# Fitting an antibody to a charged helical site

How does a binder grip a surface where positive and negative charges lie side by side? On this bacterial YCII-related domain-containing protein, helices present arginines and acidic residues next to a less polar patch. An antibody must replace the water around any charges it buries while also matching that patch's shape.

Target: MPTFITIGYGDEAGYRRLSDERKRAAHARDDELSASGARIGRAGDPIQVRNPDGAGVRVEPGPFLRSTLPIAGFAVIEAEDLDTAIERVSHTPCAMAHGVVEVWPLLP

Starting antibody Fv: VH: QVQLVQSGAEVKKPGSSVKVSCKASGGTFSDDFVSWVRQAPGQGLEYLGEVGLPFGFTNYNKKFKGRVTITADKSTSTAYMELSSLRSEDTAVYYCARDGSDDPDDPGAMSYWGQGTMVTVSS VL: DVVMTQSPLSLPVTLGQPASISCRSSQSLVDDDGDTFLNWFQQRPGQSPRRLIYKVSNRVSGVPDRFSGSGSGTDFTLKISRVEAEDVGVYYCMQHLEWRLTFGQGTKLEIK

Here is the predicted structure of the unmutated complex.
């Protein structure tokens, strides 16, 4: 079964604007995904690592990706196809809350 | 009925820090927002910042430039606001507020308020 | 930052008469779904603020129907159809379109 890596970008103000009912529904979808075997995690603080030509490791705090919204979390999802993966994440907090969920097929 | 109960009044010297607690009573913390607002004597309401429990982000009013830290402890249903490097102009009543609503269509922004904590900064 | 400007800042009213408080935002408070994120709060003397109105015109449960909100875009009004003694206090508009919530300066309602 194909694997998908998801990246959730959070809009805190957008989440706060959701009705109470929609906030509860978004959290319930995350719970359902986790219960069905998806591995979901909140994003910690990123570190950039470089070691060109193997000549020495350099470490820099902070994300390399540029985004107007911060990364809130990641998931590993198994789904039959991309359309199924999209449906599974479409009602999660980031997707519902004026944020974004990127869905990346993990190629064999 | 949810009540927010804050820690008691504090008298502090300039340069010190204060940590105000805010405990949910008669209910539990939801996965939602805890915000902090202050009101200097005779003045209006000024937003300090919040912690958003859904994503775990904290946001602070840049006016305070690293002097404010907001945290929450779900296990004790208690949020905290710490203000460091106190100045006399920090004398104010500090309120915590929580989101929530009985109305499913309501975002519930700042629906429940603590009783306020007077912080006096004097030499 | 979104600046919220209230008028008047002081509002003396005779008991039983209507009161009207204006609030203007420096930018539209409408999000991409078309909803408008303007709340009204009441702070009675010596008490914490209390939320009265959400999304411009929706009364919070338990708020008397003499309170009503209206407006759109950047211009908003809170009305009290018939002022009672318990209505004394300061009224604030607040926006939460953005993460940094901002309040108006407050309108002090007094019985004259």
């Amino acid at each position: 079964m194909p694997t998908f890596i998801t990246i959730g970008y959070g809009d805190e103000a957008g989440y706060r604007r959701l009705s109470d009912e929609r906030k509860r529904a978004a959290h319930a979808r995350d719970d359902e995904l986790s219960a069905s075997g998806a591995r979901i995690g909140r994003a910690g603080d990123p570190i950039q690592v470089r070691n060109p030509d193997g000549a020495g490791v350099r470490v820099e705090p902070g994300p390399f990706l540029r985004s107007t919204l911060p990364i809130a979390g990641f998931a590993v999802i198994e789904a039959e196809d991309l359309d199924t993966a999209i449906e599974r994440v479409s009602h999660t907090p980031c997707a519902m809350a004026h944020g974004v969920v990127e869905v990346w097929p993990l190629l064999p | 009925q949810v009540q927010l109960v804050q820690s008691g009044a504090e008298v502090k010297k300039p340069g010190s820090s204060v940590k105000v607690s805010c405990k949910a009573s008669g209910g539990t913390f939801s996965d939602d927002f805890v915000s902090w607002v202050r009101q200097a004597p005779g003045q209006g309401l000024e937003y300090l910042g919040e912690v958003g429990l859904p994503f775990g982000f904290t946001n602070y009013n840049k006016k305070f430039k690293g002097r404010v830290t907001i945290t929450a402890d779900k296990s004790t249903s208690t949020a905290y606001m710490e203000l460091s490097s106190l100045r006399s102009e920090d004398t104010a009543v500090y309120y915590c507020a929580r989101d929530g609503s009985d109305d499913p269509d309501d975002p519930g922004a700042m629906s429940y308020w603590g009783q306020g904590t007077m912080v006096t900064v004097s030499s | 930052d979104v600046v919220m400007t209230q008028s008047p800042l002081s509002l003396p009213v005779t008991l039983g008469q209507p009161a009207s408080i204006s609030c203007r935002s420096s930018q539209s408070l409408v999000d991409d779904d078309g909803d408008t994120f303007l709340n009204w709060f009441q702070q009675r003397p010596g008490q914490s603020p209390r939320r009265l109105i959400y999304k411009v015109s929706n009364r919070v449960s338990g708020v008397p129907d003499r309170f009503s909100g209206s407006g759109s875009g950047t211009d908003f009004t809170l009305k009290i159809s018939r002022v009672e003694a318990e209505d004394v206090g300061v009224y604030y508009c607040m926006q939460h379109l953005e993460w940094r919530l901002t309040f108006g300066q407050g309108t002090k309602l007094e019985i004259k």

All structures and outcomes here are a structural model's predictions, plausible but untested. Numbering runs sequentially along each chain, and antibody residues are marked heavy-chain or light-chain. Each step mutates the template, the best design so far.

## 1. Heavy-chain P54T

Heavy-chain Pro54 in CDR-H2 rests against target Tyr15. What does threonine do here?

Result: The mutation is predicted to be tolerated, leaving the template unchanged. Threonine adds contact with target Pro93 and a hydrogen bond to His27, yet brings no clear gain.

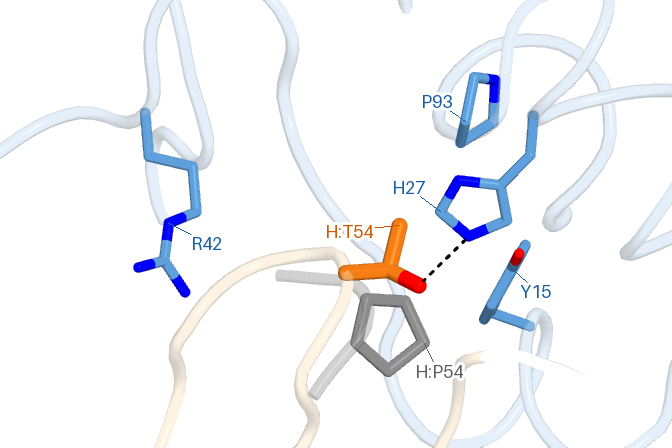
Heavy-chain P54T near target Tyr15, His27 and Pro93, with the old side chain gray, the new orange and target residues blue. Only one of the repeated predictions is pictured each time, with dashes for its possible hydrogen bonds; the text goes by what most predictions agree on, which may be fewer bonds.

## 2. Heavy-chain F57S

Heavy-chain Phe57 in CDR-H2 covers target Gly10, Glu12, Pro70 and Ala72. How does a small, polar serine fare?

Result: It is predicted to be severely damaging. Serine only grazes target Glu12, and heavy-chain Phe55 loses target Pro93 and Cys94. The ring probably both covers the patch and supports its neighbor.

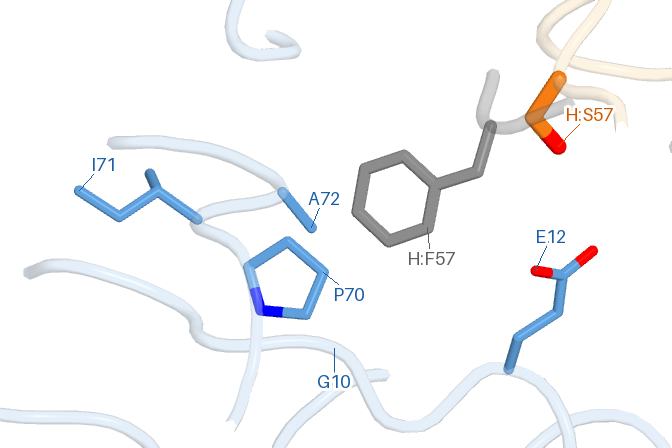
Heavy-chain F57S beside target Gly10, Glu12, Pro70 and Ala72.

## 3. Heavy-chain F33V

In CDR-H1, heavy-chain Phe33 contacts target Glu12, Tyr15 and Arg16. What follows from shrinking it to valine?

Result: Valine is predicted to be advantageous and enters the template. It touches only target Arg16, while heavy-chain Phe57 gains target Ile71. Less bulk may let the neighboring loop settle.

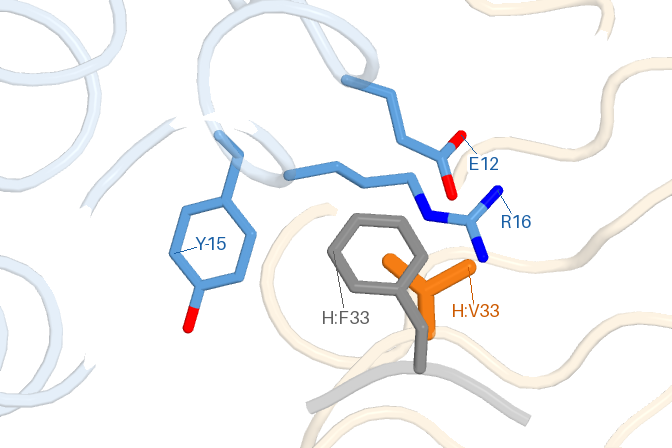
Heavy-chain F33V with target Glu12, Tyr15 and Arg16.

## 4. Heavy-chain S35E and P104N, light-chain F37W

Heavy-chain Ser35 in CDR-H1 hydrogen-bonds to target Arg16, heavy-chain Pro104 in CDR-H3 makes backbone bonds to target Ser19 through Glu21, and light-chain Phe37 in CDR-L1 lies against target Arg17. What if all three change?

Result: The combination is predicted to be highly damaging. No reliable binding arrangement emerges, so contacts cannot identify the cause.

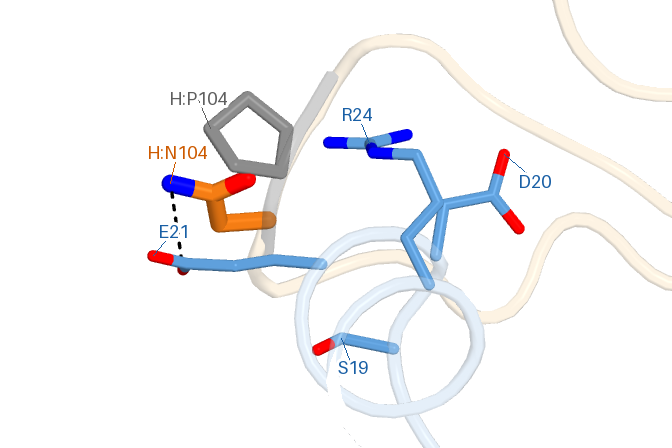
Heavy-chain P104N near target Ser19, Asp20 and Glu21.

## 5. Light-chain F37Y

Light-chain Phe37 flanks target Arg17. What does adding a hydroxyl do?

Result: Though small, the mutation is predicted to be strongly damaging. Tyrosine still meets Arg17, but heavy-chain Pro104 loses backbone bonds to target Asp20 and Glu21. The hydroxyl may displace CDR-H3.

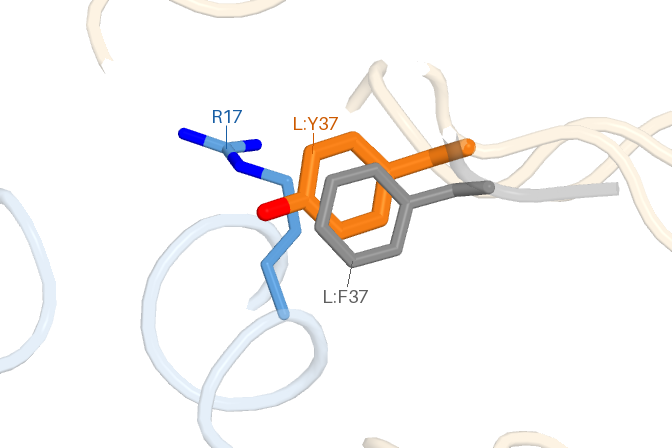
Light-chain F37Y beside target Arg17.

## 6. Heavy-chain S35F, S101N and D105G

Heavy-chain Ser35 bonds to target Arg16. In CDR-H3, heavy-chain Ser101 skims target Asp20 and Arg24, and heavy-chain Asp105 sits near the like-charged target Glu21. How does this trio fare?

Result: It is predicted to be very damaging, and the antibody's placement becomes uncertain. Phenylalanine might crowd Arg16, but no mutation is isolated.

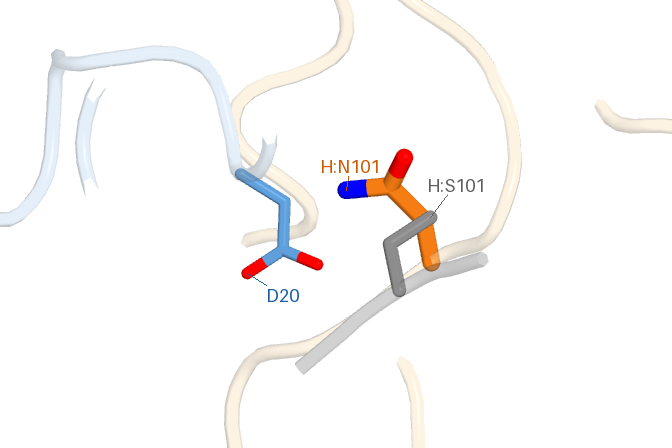
Heavy-chain S101N near target Asp20.

## 7. Heavy-chain F55I

Heavy-chain Phe55 in CDR-H2 nestles among target Gly10, Asp11, Tyr15, Ala72, Pro93 and Cys94. Does isoleucine suit this spot?

Result: The swap is predicted to be severely damaging, with no dependable model of the complex. A branched side chain probably cannot fill the space as the flat ring does.

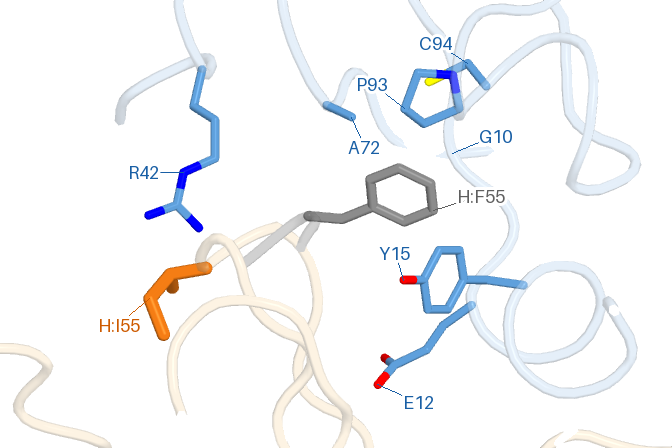
Heavy-chain F55I, laid onto the earlier design's pose, among target Tyr15, Ala72, Pro93 and Cys94.

## 8. Heavy-chain P54T

Heavy-chain Pro54 still touches target Tyr15, in a template now carrying heavy-chain Val33. What does threonine do in this setting?

Result: This time it is predicted to be advantageous and is kept. It contacts target Pro93 and hydrogen-bonds to both His27 and Tyr15. The Tyr15 bond is absent in step 1, so the smaller valine may allow better geometry.

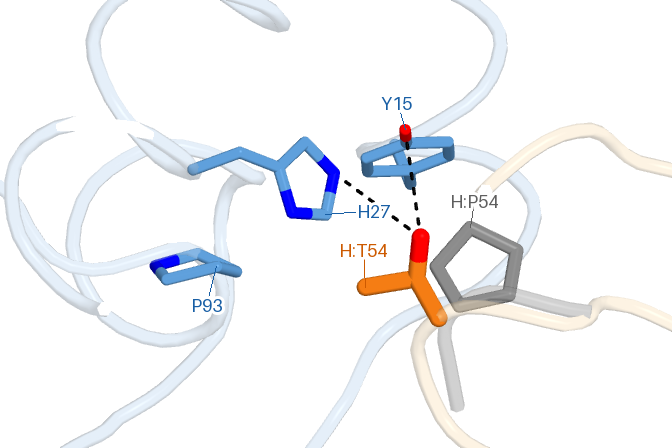
Heavy-chain P54T with target Tyr15, His27 and Pro93.

## 9. Heavy-chain D31H

Heavy-chain Asp31 in CDR-H1 touches target His27 and bonds through its backbone to target Tyr15. What does histidine change?

Result: Histidine is predicted to be tolerated and is not carried forward. It adds a hydrogen bond to His27, perhaps merely replacing one with water.

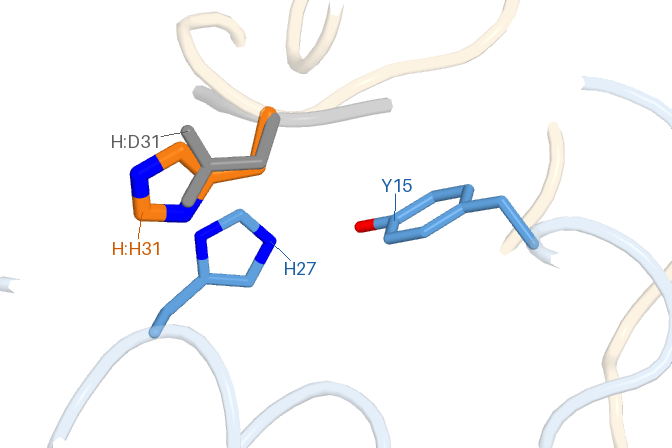
Heavy-chain D31H beside target Tyr15 and His27.

## 10. Heavy-chain V33F and T54Y, light-chain H96S

Heavy-chain Val33 meets target Arg16, heavy-chain Thr54 bonds to target Tyr15 and His27, and light-chain His96 in CDR-L3 grazes target Arg16 and Arg17. What comes of adding two rings and removing one?

Result: Together they are predicted to be strongly damaging. Phenylalanine regains its earlier contacts. Tyrosine bonds to target Asp30 and Arg42 but forfeits threonine's bonds, and serine only brushes Arg17. Crowding around Tyr15 is one possible cause.

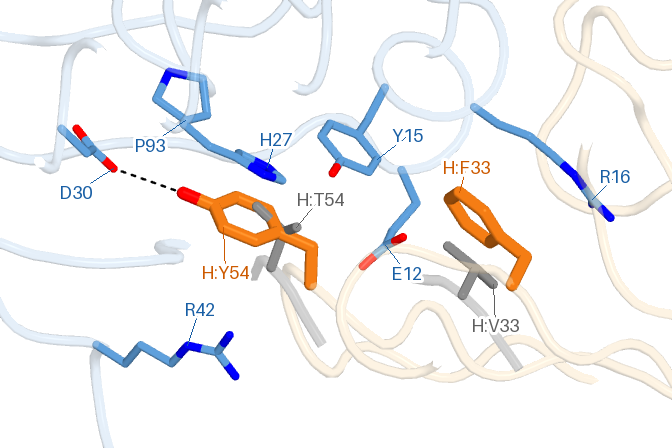
Heavy-chain T54Y and V33F near target Tyr15, Arg16, His27 and Asp30.

## 11. Heavy-chain S101K

Heavy-chain Ser101 just reaches target Asp20. How does a positive lysine fare there?

Result: Lysine is predicted to be highly damaging. It lies against Asp20 without forming a salt bridge, though the contacts do not explain so large a loss.

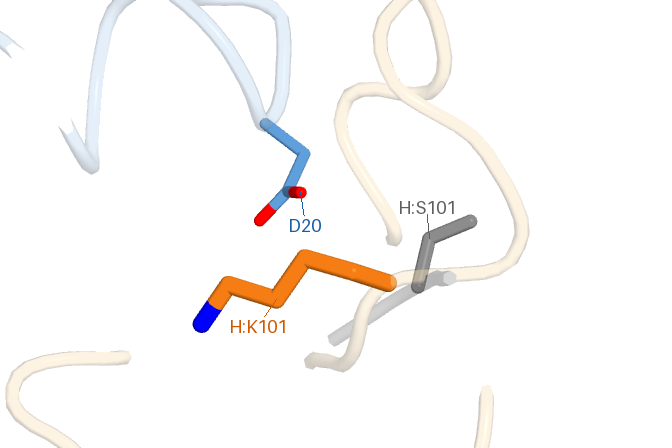
Heavy-chain S101K beside target Asp20.

## 12. Heavy-chain G56S and D103A, light-chain D31P

Heavy-chain Gly56 and Asp103 lightly touch target Arg42 and Asp20, respectively, while light-chain Asp31 in CDR-L1 forms a salt bridge with target Arg17. What happens on replacing them?

Result: The set is predicted to be severely damaging and yields no trustworthy complex. Losing Arg17's partner or altering loop flexibility could be responsible.

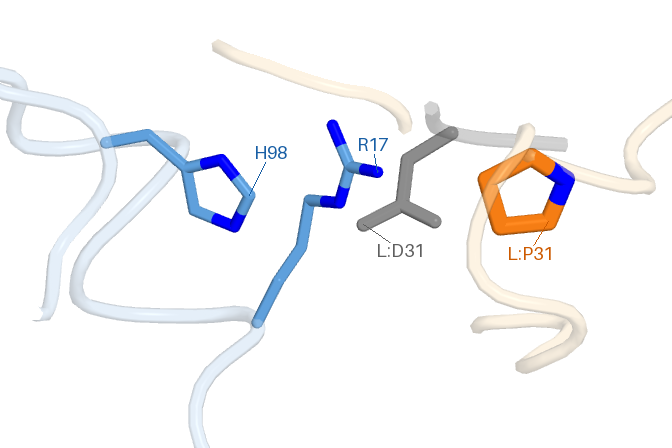
Light-chain D31P near target Arg17 and His98.

## 13. Heavy-chain S35D and D106E, light-chain E98D

Heavy-chain Ser35 bonds to target Arg16, heavy-chain Asp106 pairs backbones with target Asp20, and light-chain Glu98 skims target Ala13. How do these acidic replacements fare?

Result: They are predicted to be very damaging. Heavy-chain Asp35 gains a salt bridge to Arg16, but heavy-chain Glu106 loses the backbone bond, and light-chain Asp98 stays peripheral. CDR-H3 may shift, or too many acids may surround Arg16.

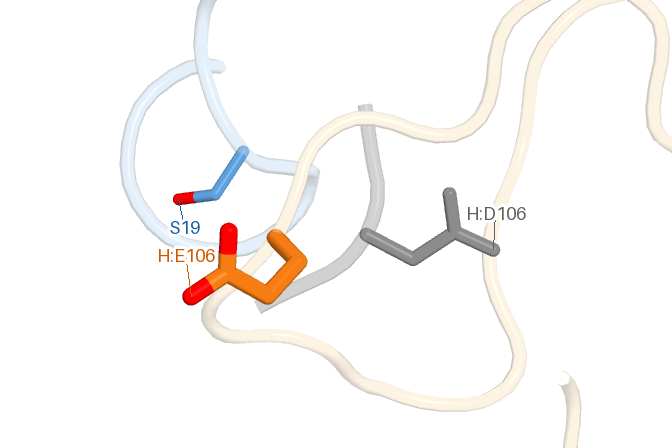
Heavy-chain D106E beside target Ser19.

## 14. Heavy-chain D31H, light-chain D31Q and W99L

Heavy-chain Asp31 contacts target Tyr15 and His27, light-chain Asp31 pairs with target Arg17, and light-chain Trp99 in CDR-L3 grazes target Ala13 and Arg16. What comes of removing two charges and a large ring?

Result: The combination is predicted to be advantageous and becomes the template. Histidine hydrogen-bonds to target His27, glutamine to target Arg17 and His98, and leucine fits against target Glu12 and Ala13. Since histidine alone is neutral, the gain probably involves one or both light-chain mutations.

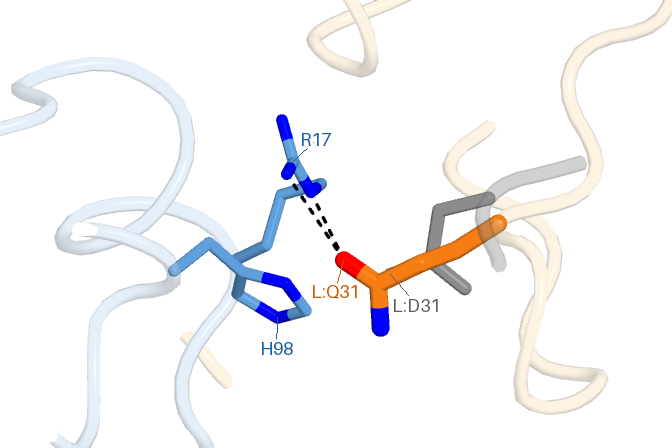
Light-chain D31Q with target Arg17 and His98.

## 15. Heavy-chain T54S and G56N, light-chain L101M

Heavy-chain Thr54 fits against target Tyr15, His27 and Pro93, heavy-chain Gly56 brushes target Arg42, and light-chain Leu101 meets target Arg16. What do these swaps do?

Result: They are predicted to be strongly damaging. Serine keeps both hydrogen bonds but packs only against Tyr15, asparagine grazes target Ala43, and methionine retains Arg16. Heavy-chain Phe57 loses target Gly10, Ile71 and Ala72, suggesting that CDR-H2 shifts.

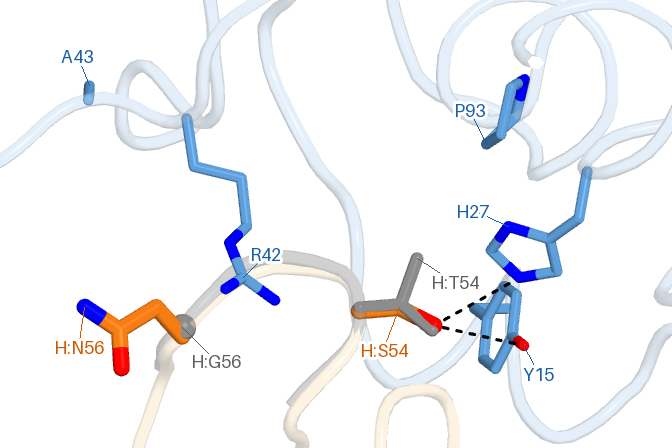
Heavy-chain T54S and G56N near target Tyr15, His27, Arg42 and Pro93.

## What this target wants

The best design comes from step 14 and is predicted to be far better than the start. It carries heavy-chain D31H, F33V and P54T with light-chain D31Q and W99L.

Final design: VH: QVQLVQSGAEVKKPGSSVKVSCKASGGTFSHDVVSWVRQAPGQGLEYLGEVGLTFGFTNYNKKFKGRVTITADKSTSTAYMELSSLRSEDTAVYYCARDGSDDPDDPGAMSYWGQGTMVTVSS VL: DVVMTQSPLSLPVTLGQPASISCRSSQSLVQDDGDTFLNWFQQRPGQSPRRLIYKVSNRVSGVPDRFSGSGSGTDFTLKISRVEAEDVGVYYCMQHLELRLTFGQGTKLEIK

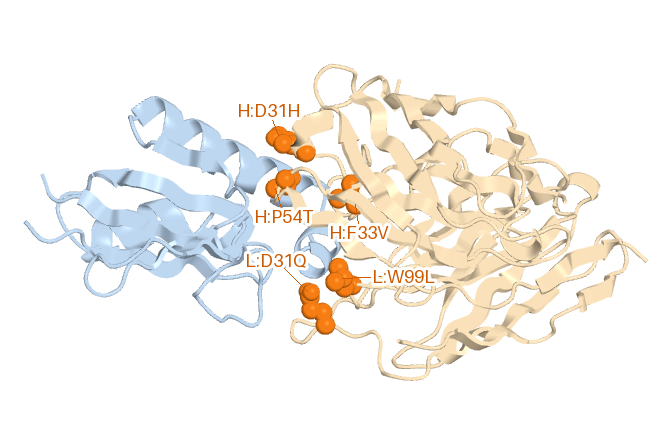
The final complex, with the target pale blue, the antibody pale orange and side chains that differ from the start as orange spheres.

The predictions favor aromatic rings at heavy-chain 55 and 57 over the patch around target Ala72, with a compact valine at heavy-chain 33 and a threonine at heavy-chain 54 that bonds to target Tyr15 and His27. Target Arg16 is held by heavy-chain Ser35, Glu50 and Asp99. Target Arg17 is well served by light-chain Phe37 and a polar partner at light-chain 31, which need not be charged.

They disfavor tyrosine at light-chain 37, lysine at heavy-chain 101, and changes that loosen CDR-H3's backbone bonds to target Ser19 through Glu21. Replacing the small heavy-chain Ser35 or Gly56 also looks risky, though that evidence comes only from combined mutations.